# Nanobody mutations against UPF0235 protein A3E88_03555

The target is UPF0235 protein A3E88_03555 from Legionellales bacterium RIFCSPHIGHO2_12_FULL_35_11.

Target sequence: MKSDLQLKIYLQPGAKKSEIVGKHGECVKIKVQSQPVDGKANEALINFLSEKFSIAKSSISITAGLKSRFKTICIKNCDEQCGIQIQKILNGEL

Starting nanobody, numbered sequentially rather than by an antibody scheme: EVQLVESGGGVVQPGGSLRLSCVASRISVEDNIMAWYRQTPGNQRDWLATIFNLALTSYADSVKGRFTVSRDNAKNTVYLQMNSLRPEDTALYYCRDLNHNYWGQGTLVTVSS

Co-folded model of the target and the binder:
Amino acid sequence: MKSDLQLKIYLQPGAKKSEIVGKHGECVKIKVQSQPVDGKANEALINFLSEKFSIAKSSISITAGLKSRFKTICIKNCDEQCGIQIQKILNGEL
Amino acid sequence: EVQLVESGGGVVQPGGSLRLSCVASRISVEDNIMAWYRQTPGNQRDWLATIFNLALTSYADSVKGRFTVSRDNAKNTVYLQMNSLRPEDTALYYCRDLNHNYWGQGTLVTVSS
Repeated sequence: MKSDLQLKIYLQPGAKKSEIVGKHGECVKIKVQSQPVDGKANEALINFLSEKFSIAKSSISITAGLKSRFKTICIKNCDEQCGIQIQKILNGEL
Repeated sequence: EVQLVESGGGVVQPGGSLRLSCVASRISVEDNIMAWYRQTPGNQRDWLATIFNLALTSYADSVKGRFTVSRDNAKNTVYLQMNSLRPEDTALYYCRDLNHNYWGQGTLVTVSS
């Protein structure tokens, strides 16, 4: 069954390297290598998630928090196996 | 063996709210993928929502914006918050552990005018 996944992010721009940090409250904390200006952090986040999860950028959108460090991400058309794989990556199990 | 026990079902008027609970034993809800389903008589179980073990959730289109899945790891419990309930939400609600394919016994929700 395919569905859209919702992922809650705490985003920290300005890092030397993009990386998944771990749990941050009810979010996952992600650092990105970018300036926090004019959507560059958002663009870096989408690029990083696309590479990290091996999914198309077009499948990833920011549905809330465009101007906030607290963001909600939608990942489109992700079946159960895709969701399990993403969860393993977020936990550092891959 | 894994045991999942749902509770919180009952009779509610249209537009009302209920919160269902699913208490797990012998597994950690923090470490497992948990889901909610519902079933009406004569039909297969319909998937409603999934909560993955870190900040990731998904919802069926029929319940998006009305239902919220969450968990309390200290109580080893998964919740389904149901708002803006409608008569078509009347069903037996099940909790499921996707990693081990275990199901609870269900809790009945009746939405009647």

All structures and binding outcomes here are computed predictions, not measurements.

## Candidate 1: A55M

With A55M in the binder's CDR2, predicted binding is weaker than for the starting design. A55 pairs backbone to backbone with target K8 and rests against target C27. The mutant cannot be placed reliably, perhaps because methionine is too long to fit so near the target's strand. The starting design remains the running best.

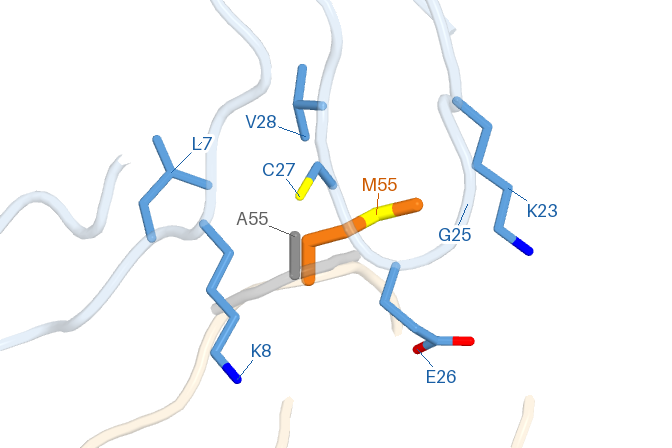
A55M near target K8 and C27, with the old side chain gray, the new one orange and target residues blue. Only one of the repeated predictions is pictured each time, with dashes for its possible hydrogen bonds; some don't hold up in repeat predictions, and the text doesn't count them.

## Candidate 2: S58F

S58F, also in CDR2, underperforms in silico and is dropped. Serine lies against target L5, whereas the phenylalanine version has no dependable modelled complex. A ring might seem a natural partner for leucine, but there may be too little room.

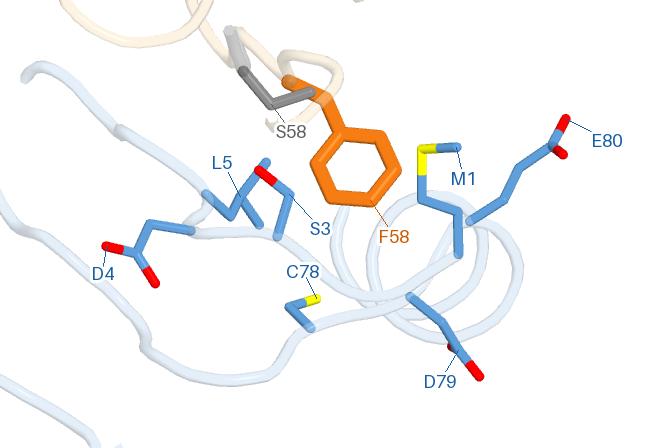
S58F with target S3, D4 and L5.

## Candidate 3: A55I/L98I

Computed binding goes down sharply with A55I/L98I, and neither mutation is kept. The first replaces the alanine beside target K8 and C27, and the second alters a CDR3 leucine that only grazes target E80. The binding arrangement becomes uncertain, and this candidate alone cannot separate their effects.

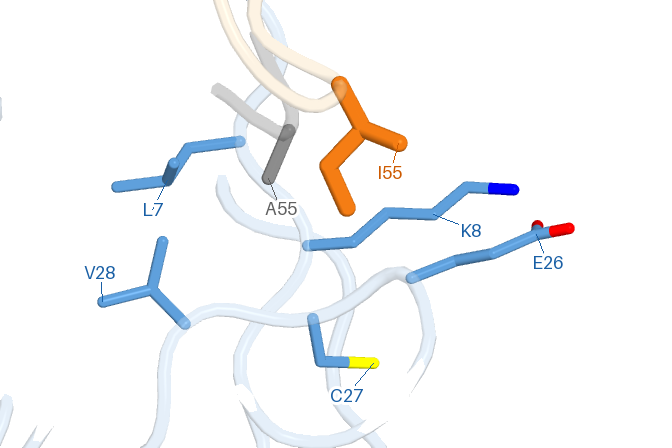
The A55I mutation with target L7, K8 and C27.

## Candidate 4: L54P/L98V

L54P/L98V comes out ahead in the prediction and becomes the running best. In CDR2, L54 contacts target K23 and L90 and hydrogen-bonds through its backbone to target Q87. Proline loses that bond and sits against target V28 and L90, while V98, like the leucine before it, just brushes target E80.

Nearby, binder N53 stops packing against target Q87 but gains a backbone hydrogen bond involving target N91, and binder L56 reaches target L90. Proline may steady a useful loop shape, though neither mutation can be credited separately.

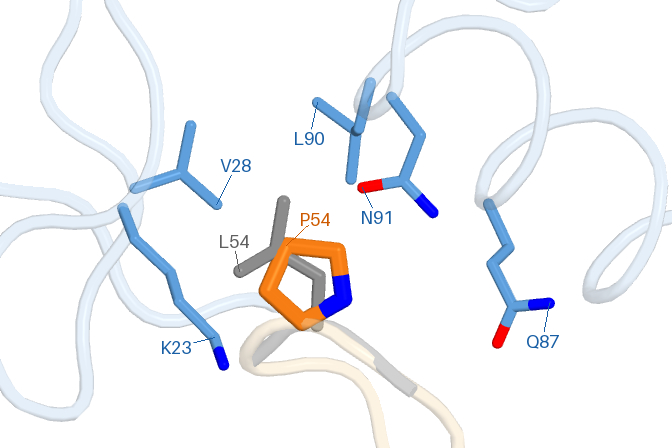
The L54P mutation with target K23, V28, Q87 and L90.

## Candidate 5: E30W

The CDR1 mutation E30W is expected to give a weaker binder, so E30 stays. Glutamate forms a salt bridge with target K23, and tryptophan merely leans against that lysine. The charge pairing appears to be worth more than the added hydrophobic surface.

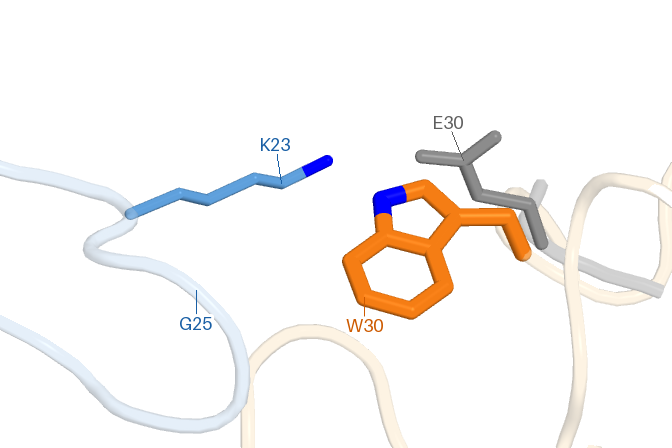
E30W with target K23 and G25.

## Candidate 6: F52I

Predicted binding is much weaker with F52I, and the running best is unchanged. This CDR2 phenylalanine spans target L5 on a strand and target G83, I84 and Q87 on a helix. With isoleucine, no convincing complex emerges. Glycine leaves an open patch on the helix, which a flat ring probably covers better than a shorter, branched chain.

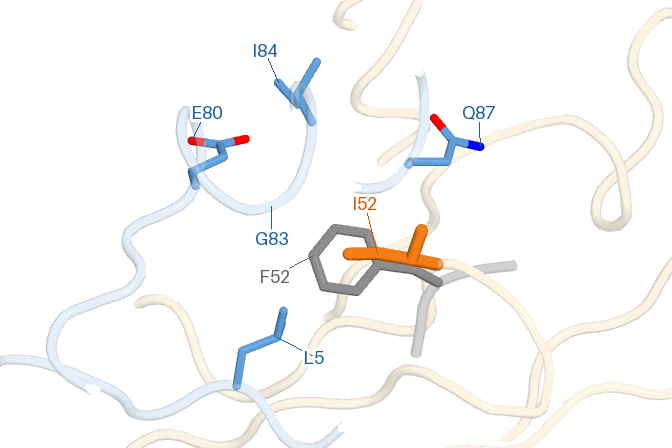
F52I with target L5, G83, I84 and Q87.

## Candidate 7: S58G

S58G outperforms the running best in silico and replaces it. Serine's packing against target L5 gives way to glycine's faint contact with target S3, D4 and L5, and binder L56 loses touch with target Q87 and L90. These contacts do not explain the gain. Given the S58F result, one possibility is that the backbone settles more easily here without a side chain.

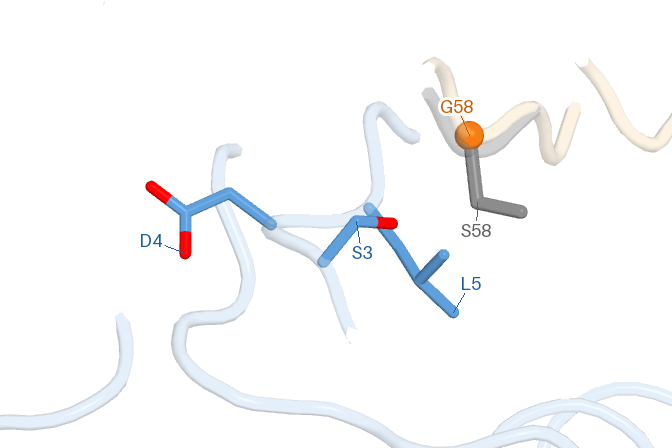
S58G with target S3, D4 and L5.

## Candidate 8: L56I

L56I comes out far behind in the prediction and is discarded. The CDR2 leucine fits between target L5 and L7 on the strand and target I86 on the helix. Isoleucine keeps the strand contacts but trades I86 for target Q87 and L90.

Binder T50 gains a hydrogen bond to target E80 and binder D61 meets target K2, without rescuing the result. Branching closer to the backbone may keep isoleucine from filling this hydrophobic site as leucine does.

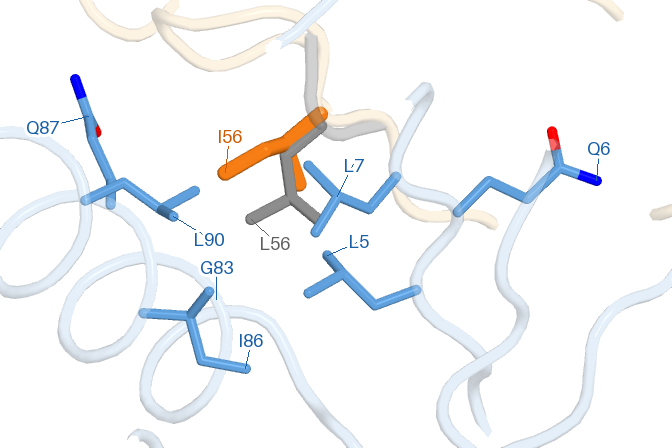
L56I with target L5, L7, I86, Q87 and L90.

## Candidate 9: A55I

With A55I alone, computed binding falls steeply, so alanine stays. A55 packs against target K8 and C27 while pairing with the K8 backbone, but the mutant has no trustworthy placement. This mutation could by itself account for the A55I/L98I result. Together with A55M, it suggests that larger side chains obstruct the backbone pairing.

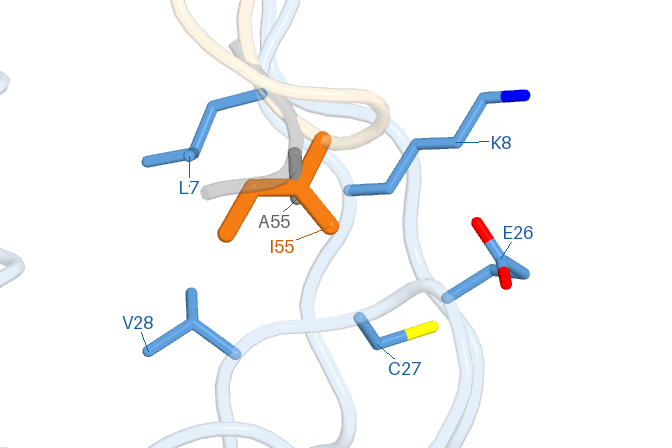
A55I with target K8, E26 and C27.

## Candidate 10: N53H

Predicted binding is stronger with N53H in CDR2, making this the running best. N53 has backbone hydrogen bonds involving target Q87 and N91, whereas histidine packs against target L90. Binder L56 regains L90 too, while binder P54 draws away from target V28 and L90. Covering this leucine with a ring may be more useful than the polar contacts given up.

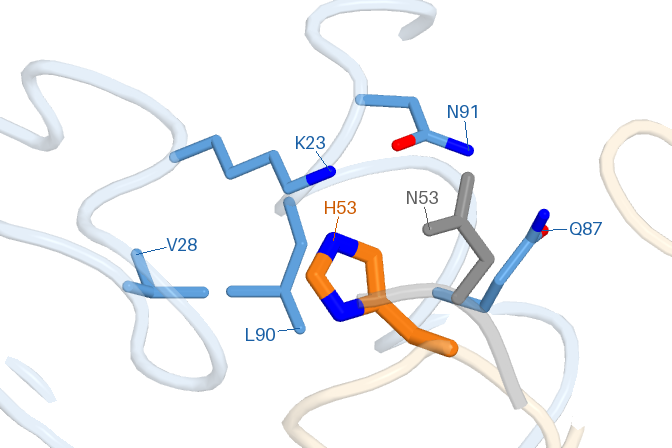
N53H with target Q87, L90 and N91.

## Candidate 11: F52T

F52T underperforms badly in silico and is not kept. The phenylalanine now touches target M1, L5, G83 and Q87, and replacing it leaves the complex poorly defined. Threonine is smaller and more polar but, as with isoleucine, the likely problem is losing the broad ring.

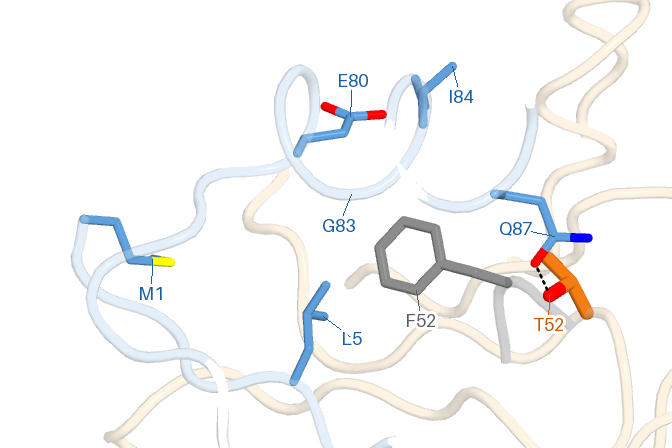
F52T with target M1, L5, G83 and Q87.

## Candidate 12: L56F

L56F is expected to be a much weaker binder, and leucine is retained. Phenylalanine keeps the contacts with target L5, L7 and I86 and adds target Q6 and G83, but loses target L90. Binder H53 also leaves L90, and binder F52 leaves target M1.

At target D4, binder Y59 gains backbone pairing and binder K64 a salt bridge, but binder D61 brings a like charge close. The ring seems to fit only by shifting the surrounding interface.

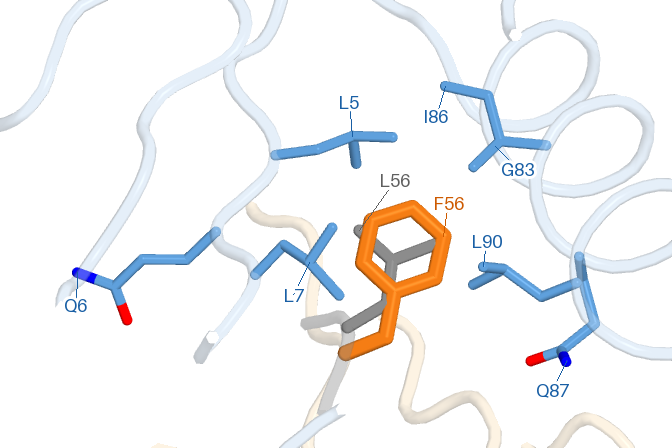
L56F with target L5, L7, G83, I86 and L90.

## Candidate 13: L56W

Computed binding goes far down with L56W, leaving the running best in place. Leucine nestles among target L5, L7, I86 and L90, while tryptophan yields no credible bound arrangement and is probably too bulky. With isoleucine and phenylalanine also behind, shape appears to matter as much as hydrophobicity here.

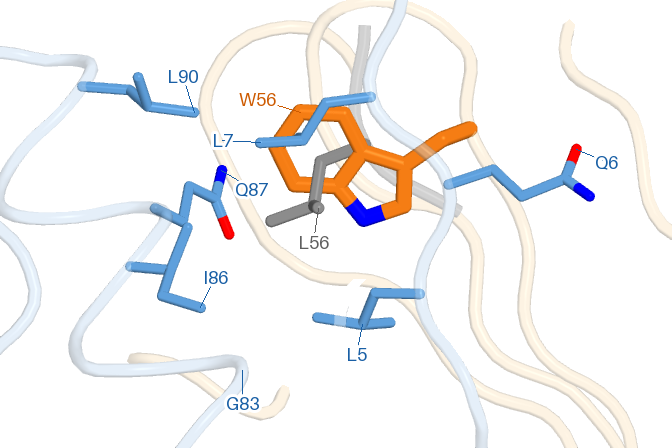
L56W with target L5, L7, I86 and L90.

## Candidate 14: T50S/G58N

T50S/G58N lands well behind in the prediction, and both mutations are dropped. These CDR2 positions make only glancing contacts, T50 with target M1 and G58 with target S3, D4 and L5, yet the mutant cannot be positioned with confidence. Crowding at position 58 would fit the earlier candidates, but T50S may also contribute.

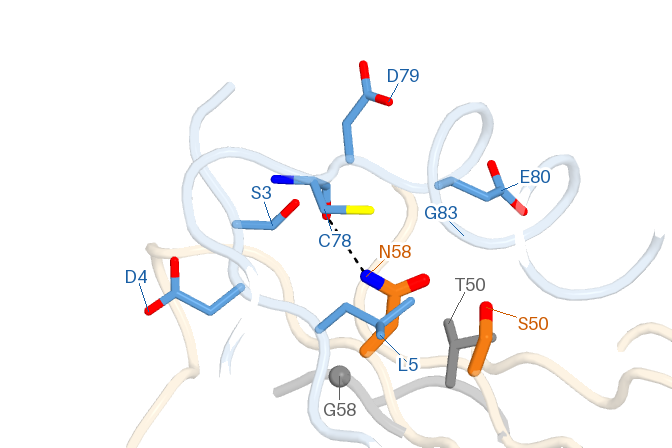
T50S/G58N with target S3, D4, L5 and E80.

## Candidate 15: Y59R

For Y59R in CDR2, predicted binding is far weaker, so tyrosine stays. Y59 only skims target S3 and D4. Arginine pairs with D4 through the backbone, with no salt bridge. Elsewhere, binder T50 hydrogen-bonds to target E80, binder D61 pairs with the backbone of target K2, and binder L56 touches target Q87.

Meanwhile, binder I33, F52 and V98 lose their packing on target I84, M1 and E80, respectively. The new polar contacts apparently cannot make up for this.

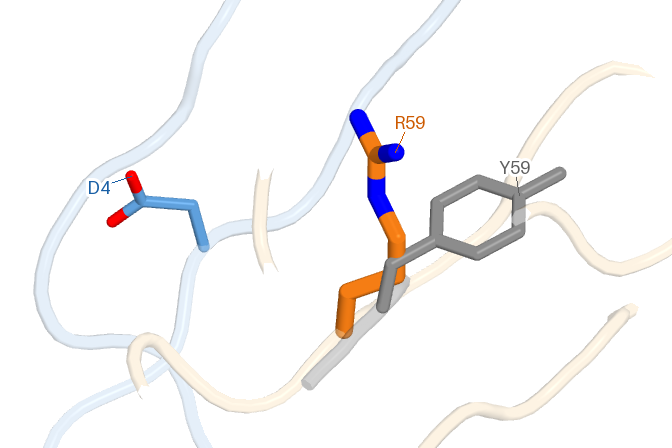
Y59R with target D4.

## Candidate 16: I33F

I33F in CDR1 underperforms by a wide margin in silico and is set aside. Both side chains lie against target I84 and Q87, and the only contact lost is between binder F52 and target M1. That hardly explains so large a drop, though the bigger ring may disturb neighboring packing.

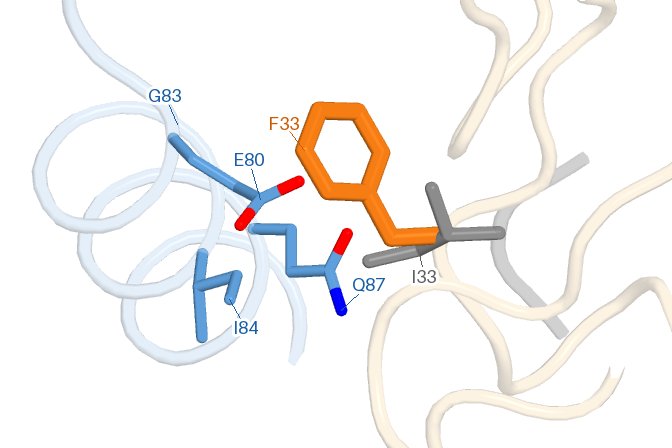
I33F with target I84 and Q87.

## Candidate 17: P54I/L56D

P54I/L56D is expected to bind much more weakly, and neither mutation is carried forward. P54 by now has only marginal contact with target E26, while L56 occupies the site formed by target L5, L7, I86 and L90. The mutant's placement is unreliable. Burying a charge among those hydrophobic residues is a plausible cause, but the effect of losing proline cannot be separated out.

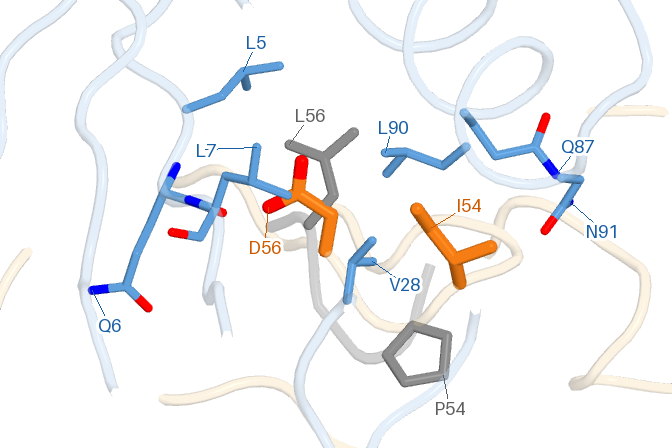
P54I/L56D laid onto the earlier design's pose, with target L5, L7, V28 and L90.

## Candidate 18: H53K

With H53K, computed binding goes down markedly, and histidine stays. Its packing on target L90 is replaced by a backbone hydrogen bond involving target Q87. Binder L56 also loses L90, and binder F52 loses target M1 and L5, although binder K64 gains a salt bridge with target D4. As with asparagine, bonding to Q87 seems a poor substitute for covering L90.

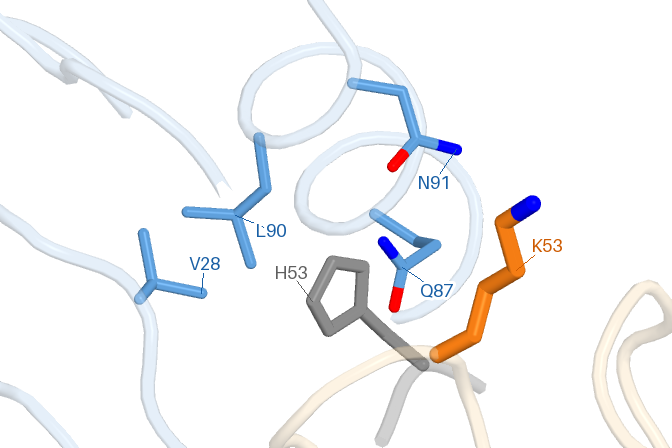
H53K with target Q87 and L90.

## The resulting design

The best design overall is candidate 10, which carries N53H/L54P/S58G/L98V. Its predicted binding is much stronger than that of the starting nanobody, and its interface is modelled with confidence.

Final sequence: EVQLVESGGGVVQPGGSLRLSCVASRISVEDNIMAWYRQTPGNQRDWLATIFHPALTGYADSVKGRFTVSRDNAKNTVYLQMNSLRPEDTALYYCRDVNHNYWGQGTLVTVSS

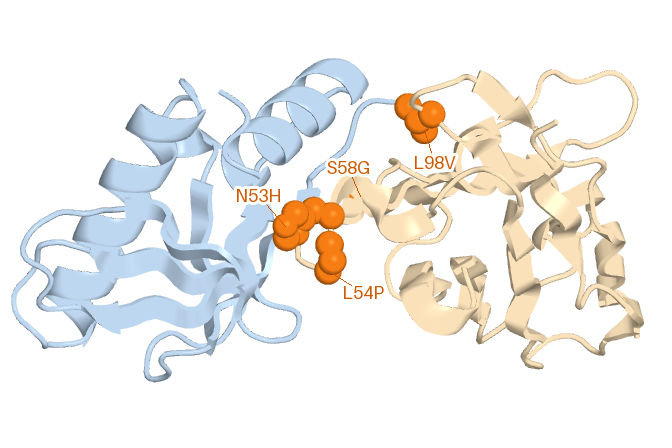
The whole final complex, with the target pale blue, the binder pale orange and side chains that differ from the start as orange spheres.

## What this target wants from a binder

The predictions favor a CDR2 that pairs with a target strand while filling the hydrophobic space between that strand and a helix. Binder A55 and T57 pair with the backbones of target K8 and Q6, and position 55 does best as a small alanine. Binder position 56 favors leucine against target L5, L7, I86 and L90. Position 52 favors phenylalanine across target M1, L5, G83 and Q87, and position 53 favors histidine against target L90.

Around this core, the predictions prefer binder G58 and Y59, binder I33 against target I84 and Q87, and an acidic binder E30 for target K23. Binder P54 and V98 are supported only as a pair. Framework W47 covers target M1 and S3, and CDR3 R96 forms a salt bridge with target E80, though neither binder position is varied.

The changes to avoid, by these predictions, are added bulk at binder positions 33, 55 and 58, loss of the ring at 52, reshaping of the leucine at 56, and lysine at 53 or arginine at 59. Extra hydrogen bonds and salt bridges do not appear to repay a disturbed hydrophobic fit.